Binding a strand edge and its flanks on a universal stress protein

The exposed edge of a β-sheet poses a double problem: its backbone needs hydrogen-bond partners, while the nonpolar side chains around it need shelter from water. On this universal stress protein from Cyanophyceae, such an edge lies between a helical face and a largely hydrophobic loop. A 70-residue minibinder was modelled against it, pairing its fourth strand with the edge and laying its helix alongside.

Target sequence: MYNKILVAVDNSAIAEQVIEVALTLAKAVDGKLMLLHALSQNAEDSPLSFAPYASSYSIDLIEKFKEDWKQYQQESLQKLEAWKQKAKDMNIQVELRQENGNPAPIICRIAKEWQAELIVIGRRGHSMASEILLGSVSSYVIHRSHCSVHIVQS

Starting binder: SIKDLKLLSKEKFEGKGWTYEERLYKYKGKLVVVAWFKRKDKPPRGAIIAAKSEKELKFLLSIWLKNAAQ

Computed backbone of the complex, before any changes:
């Protein structure tokens, strides 16, 4: 049913649940999996999430931002490699992609380039119906995606 | 926007210690299902699936429910 499944995650707590759904799907349809991690500086766990509140910038502060961002990227990559290994242990063909920037446009662009037939992403929220088209990433992806979209919500 | 969602159906099922609710919508030429699975003493889990056919929606929901029920 799906030859190519793109799953996009961040470092949030829901990522494990999203990955579990994607692995189950890929195994069930004998599909290829792409693990996409879109790193946003505005993410809640980003070391740069407080940067807009800085009253001034200095060379020392800028170098600290750069160092913290590099470490965040490395830690995020380690998580992604662990999930890739889990997929390989299940005999699922898997590849990784890490991109910096706004997740929603990146997800749609990469899915189109790779010719994904399904996009799996996660969303946090307390309301099931009223927020899907008022939200950011989920609403954008459903509206703009060329293929089917599965949003895992917690 | 919410204005673009056209409700096609909704179902609710209950058993001992669990509830399941789904709503099916039409949205800009796509079918969208919103589902929520809640068990006693566990966090609720949800799914939002946009697809072109009900067959595809049912398949994706079934896979998601397997994971949600664990």
């Amino acid at each position: 049913m799906y030859n190519k499944i793109l799953v996009a995650v961040d470092n949030s707590a829901i990522a494990e649940q999203v990955i579990e759904v994607a692995l189950t799907l890929a195994k069930a349809v004998d599909g290829k999996l792409m693990l996409l991690h879109a790193l946003s500086q505005n993410a809640e766990d980003s070391p740069l999430s407080f940067a807009p509140y800085a009253s001034s910038y200095s060379i020392d502060l800028i170098e600290k931002f750069k160092e913290d961002w590099k470490q965040y990227q490395q830690e995020s990559l380690q998580k992604l490699e662990a999930w890739k290994q889990k997929a390989k242990d299940m005999n699922i063909q898997v590849e990784l992609r890490q991109e910096n920037g706004n997740p929603a446009p990146i997800i749609c662009r990469i899915a189109k380039e790779w010719q994904a037939e399904l996009i799996v992403i996660g969303r946090r929220g307390h309301s099931m119906a009223s927020e899907i088209l008022l939200g950011s990433v989920s609403s954008y992806v459903i509206h703009r995606s060329h293929c089917s979209v599965h949003i895992v919500q917690s | 926007s919410i204005k673009d969602l056209k409700l096609l159906s909704k179902e609710k099922f209950e058993g001992k210690g669990w509830t399941y609710e789904e709503r099916l919508y039409k949205y800009k030429g796509k079918l969208v299902v919103v589902a929520w699975f809640k068990r006693k003493d566990k966090p609720p889990r949800g799914a939002i699936i946009a697809a072109k056919s009900e067959k595809e929606l049912k398949f994706l929901l079934s896979i998601w429910l397997k994971n949600a029920a664990q």

All structures and effects on binding were computational judgments of a predicted interface, not measurements. In each round a script mutated the baseline, the best binder so far.

Round 1 combined the strand mutations K30T, R45T and I48V, and predicted affinity was essentially unchanged. Thr30 lost the lysine's hydrogen bonds to the backbone of target Ile142 and Ser145, while Thr45 gained bonds to target Gln17 and Gln153. Val48, β-branched like isoleucine, stayed paired with target Ile151. Losses and gains may have cancelled, and the baseline stood.

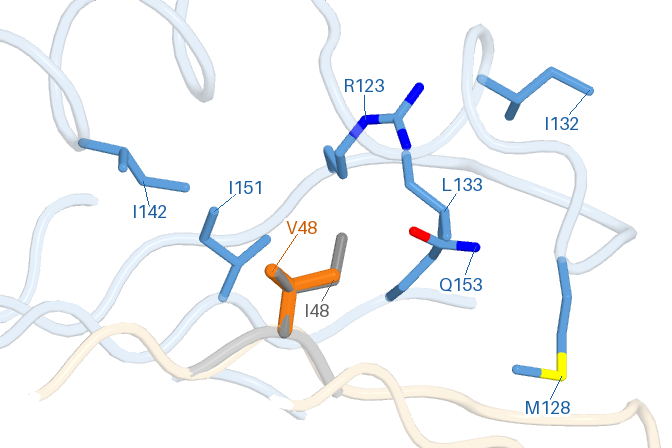
I48V beside target Ile132, Ile151 and Gln153, with the old side chain gray, the new one orange and target residues blue. In every panel, a dashed line is a polar contact in that particular model; the text counts only contacts that most of the models share.

Round 2 made Y25L in the second strand and F59M and I63V in the helix. The modelled interaction became much weaker. Phe59 had covered target Met1, Tyr2 and Val29, whereas methionine reached only Tyr2. Val63 still met target Thr24 and Leu25, and position 25 had no lasting contact either way. Reduced nonpolar coverage by the helix plausibly outweighed new contacts elsewhere.

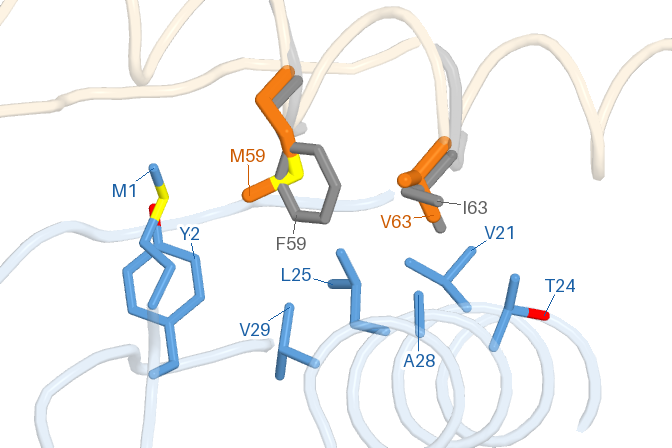
F59M and I63V with target Met1, Tyr2, Thr24, Leu25 and Val29.

Round 3 paired I49R with L60Y, and predicted affinity fell sharply. Ile49, on the pairing strand, had rested against target His150, and helical Leu60 against target Tyr2, Leu25 and Leu118. The variant could not be placed reliably, so a poor fit for charge or extra bulk there is only an inference.

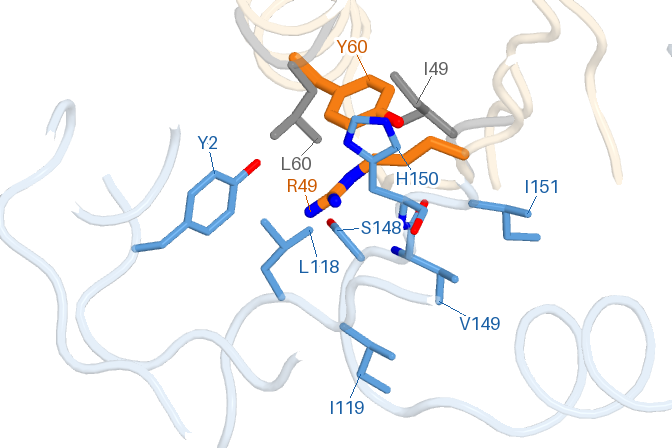
L60Y and I49R, overlaid on the baseline pose, near target Tyr2, Leu118 and His150.

Round 4 introduced L5Q, K30E and R45L, which were expected to reduce affinity. Gln5, in a loop, still lay against target Ile132, but Leu45 only grazed target Gln17. Glu30 lost the bonds to the target backbone, as expected of a carboxylate, which cannot donate to carbonyls. Round 1 had tolerated that loss, perhaps through compensation missing here.

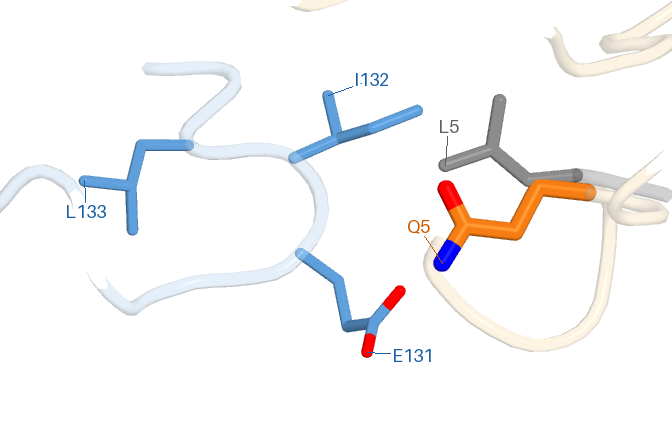
L5Q near target Glu131, Ile132 and Leu133.

In round 5, V34I, I49G and E56D greatly weakened the modelled interaction. Val34 had touched target Met128, and helical Glu56 had hydrogen-bonded to target Tyr2 and Ser148. No dependable pose emerged, but aspartate may be too short for those bonds, and glycine would both uncover target His150 and loosen the pairing strand.

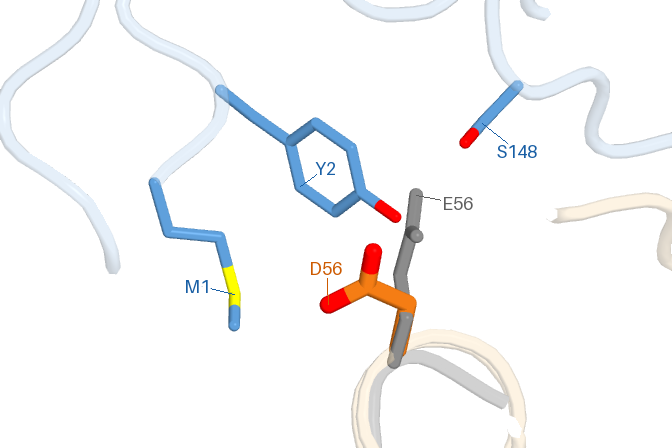
E56D with target Met1, Tyr2 and Ser148.

Round 6 altered the helix with L60M and N67Q, giving lower predicted affinity. Met60 kept target Tyr2 and Leu118 but lost Leu25. Gln67 retained a hydrogen bond to target Thr24 but left Val21. Branched leucine may fill its hydrophobic niche better than flexible methionine.

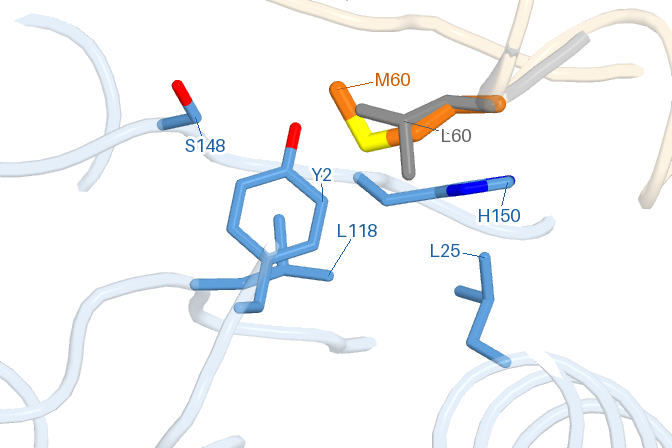
L60M among target Tyr2, Leu25 and Leu118.

Round 7 tried Y25E, R45S and E56K, and the modelled interaction got weaker. Lys56 remained against target Tyr2 but bonded to neither it nor Ser148, suggesting that these hydroxyls prefer an acceptor. Ser45 lost target Gln17, and Glu25 found no steady partner.

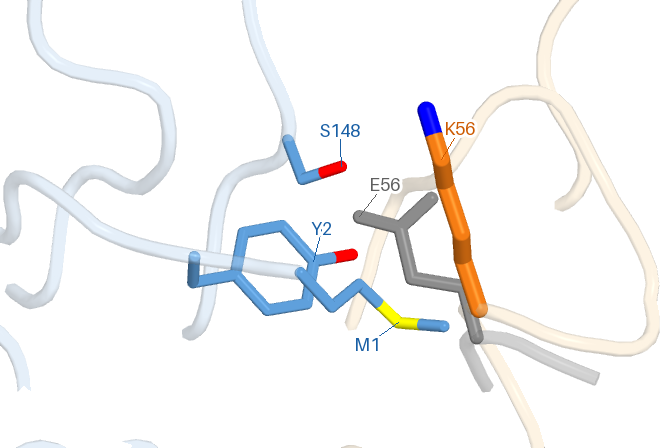
E56K beside target Tyr2 and Ser148.

Round 8 brought W36E, I49L and N67Q, with no appreciable change in predicted affinity. Glu36 still contacted target Met128, and Leu49 preserved nonpolar contact with target His150. Gln67 bonded to target Glu20 and Thr24. Its tolerance here hinted that L60M had been the liability in round 6. The starting design remained the baseline.

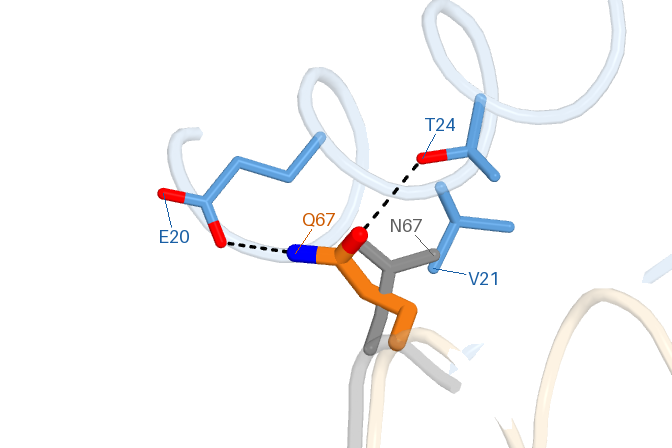
N67Q facing target Glu20, Val21 and Thr24.

Round 9 combined V34A and N67T, which were expected to enhance affinity. In the third strand, Ala34 traded target Met128 for Ile132, which the binder's Trp36 now also reached. Thr67 gave up a hydrogen bond but nestled against target Glu20, Val21 and Thr24. Compact side chains may have allowed a closer fit, although neither mutation was tested alone. Both entered the baseline.

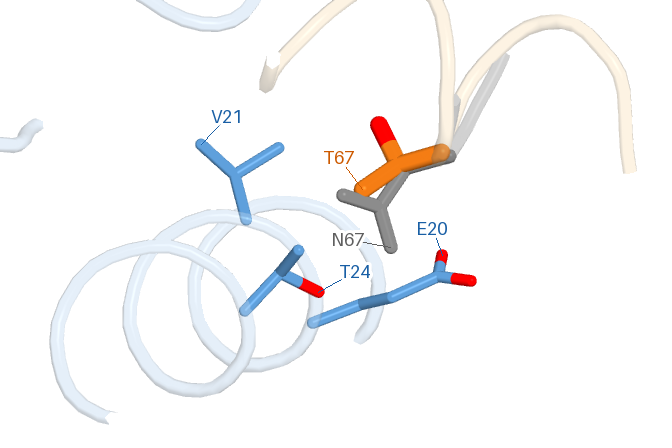
N67T facing target Glu20, Val21 and Thr24.

Round 10 changed the second strand with E22R, R23K and Y27R, and predicted affinity was much higher. Lys23 gained contact with target Ser130, Arg27 left target Ile142, and position 22 remained without a steady partner. Elsewhere, binder Glu21 reached target Ala129 and binder Ile2 met target Ile142 and His143, while binder Lys30 lost its hydrogen bonds. These mixed shifts did not readily explain so large a gain. All three mutations were carried forward.

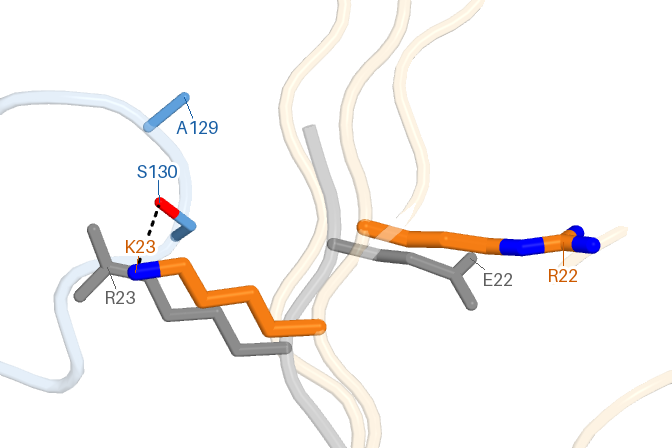
R23K and E22R near target Ala129 and Ser130.

Round 11 made A51E, E56Y and I63K, leaving the modelled interaction far weaker. Ala51 had sat at the fringe of target Ser148, and the variant's placement was uncertain. Plausibly, tyrosine could not reproduce the hydrogen bonds of Glu56, while lysine brought charge to where Ile63 had covered target Thr24 and Leu25.

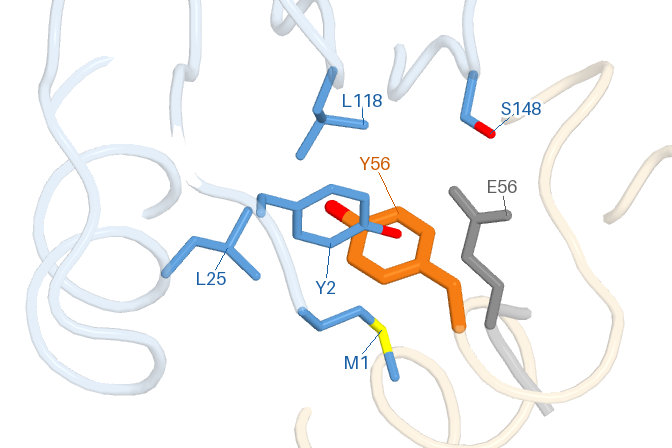
E56Y, overlaid on the baseline pose, with target Tyr2 and Ser148.

In round 12, I2Y, I48M and T67N lowered predicted affinity. The binder's Ile2 had spanned target Ile132, Leu134, Ile142 and His143, but tyrosine kept only Leu134. Met48 reached target Ile142 as binder Ala50 lost it. Asn67 regained its bond to target Thr24 but surrendered Glu20 and Val21, consistent with fit mattering more there than the bond.

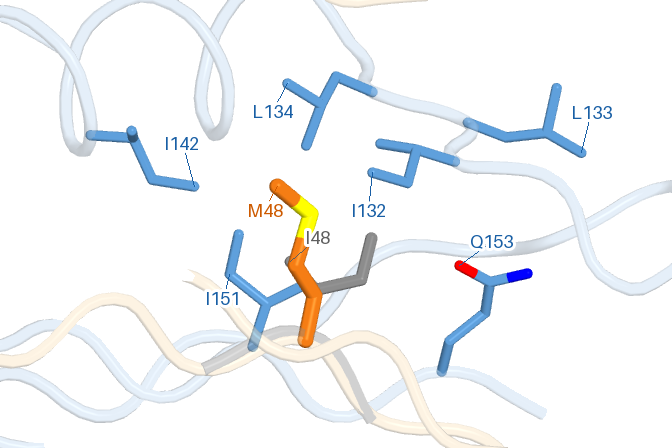
I48M among target Ile132, Leu134, Ile142 and Ile151.

Round 13 tested K23T, E56Q and F59D, a set expected to reduce affinity. Thr23 lost target Ser130, and Gln56 kept the hydrogen bond to target Ser148 but not that to Tyr2. Asp59 abandoned the patch formed by target Met1, Tyr2 and Val29, probably because a small, charged group is better solvated by water.

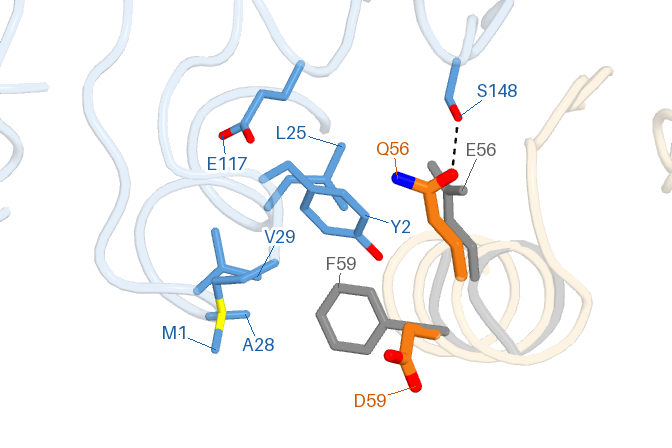
E56Q and F59D with target Met1, Tyr2, Val29 and Ser148.

Round 14 introduced L5Y, W36V and W64F, and the modelled interaction got stronger. Leu5 had by then only skimmed target Ile132, whereas tyrosine lay against it and hydrogen-bonded to target His143. Val36 contacted target Met128, Ala129 and Ser130, where tryptophan had met only Ala129. Better engagement of this loop may have outweighed fading contact between position 64 and target His150, and losses at binder Ile2. All three joined the baseline.

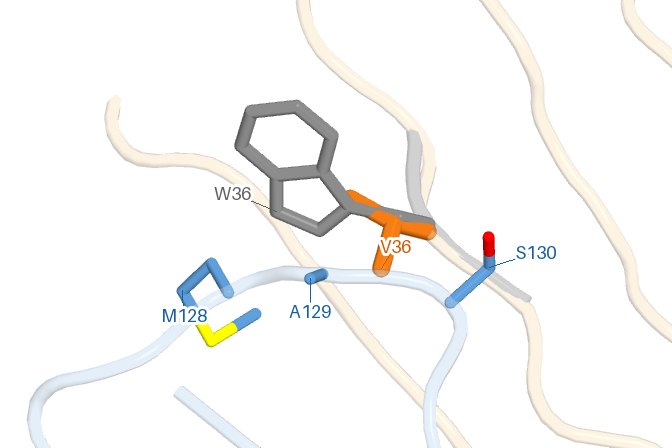
W36V against target Met128, Ala129 and Ser130.

With Y5F, A35R and A47G in round 15, predicted affinity was far lower. Lacking the hydroxyl, Phe5 lost the bond to target His143 and shifted to Leu134. Arg35 bonded to target His150, but neighboring Ala34 left target Ser130 and Glu131. Gly47 may also have loosened the pairing strand, so no single cause could be assigned.

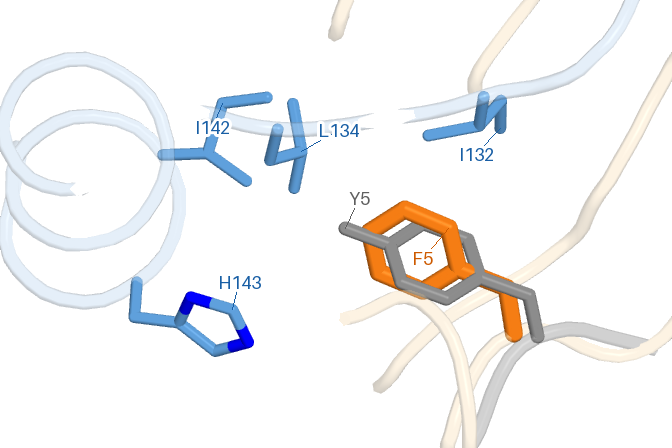
Y5F near target Ile132, Leu134 and His143.

Round 16 placed I48L and A50M in the pairing strand, and predicted affinity stayed about level. Both positions kept their backbone bonds, to target Ile151 and Val149 respectively, and both new side chains touched target Ile142. This nonpolar surface apparently accepted several shapes. Neither mutation was retained.

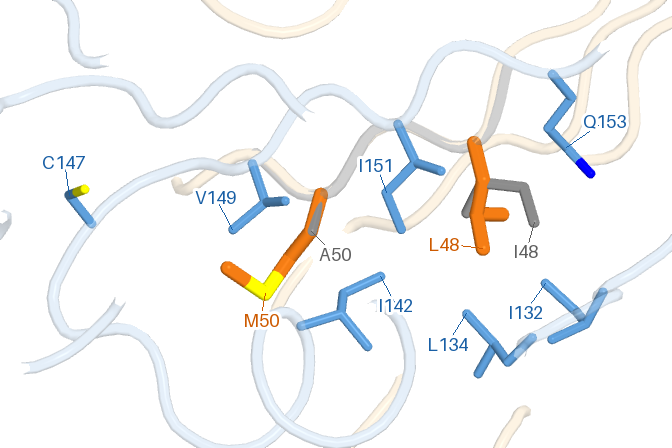
I48L and A50M with target Ile142, Val149 and Ile151.

The best design was thus the baseline from round 14, carrying L5Y, E22R, R23K, Y27R, V34A, W36V, W64F and N67T. Its interface was confidently modelled, and its predicted affinity was far above that of the start.

Final binder: SIKDYKLLSKEKFEGKGWTYERKLYKRKGKLVVAAVFKRKDKPPRGAIIAAKSEKELKFLLSIFLKTAAQ

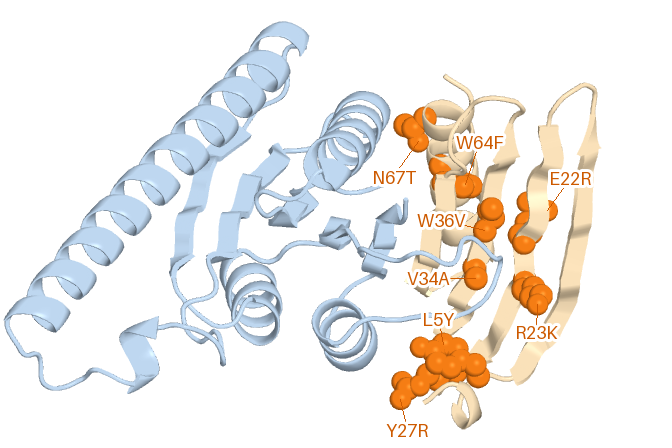
The final complex, with the target pale blue, the binder pale orange and side chains differing from the start as orange spheres.

Because mutations came in groups, preferences at single positions remained inferences. The predictions favored a strand pairing through binder positions 46, 48 and 50 with target Gln153, Ile151 and Val149, with aliphatic side chains at 48 and 49. On the binder's helix they favored hydrophobic Phe59, Leu60 and Ile63, a glutamate at 56 to accept bonds from target Tyr2 and Ser148, and a compact threonine at 67. Toward the target loop they favored small residues at 34 and 36, lysine at 23, and a tyrosine at 5 offering both ring and hydroxyl. They disfavored combinations that put glycine at 47 or 49, replaced Glu56, or shrank, enlarged or charged the hydrophobic cluster at 59, 60 and 63.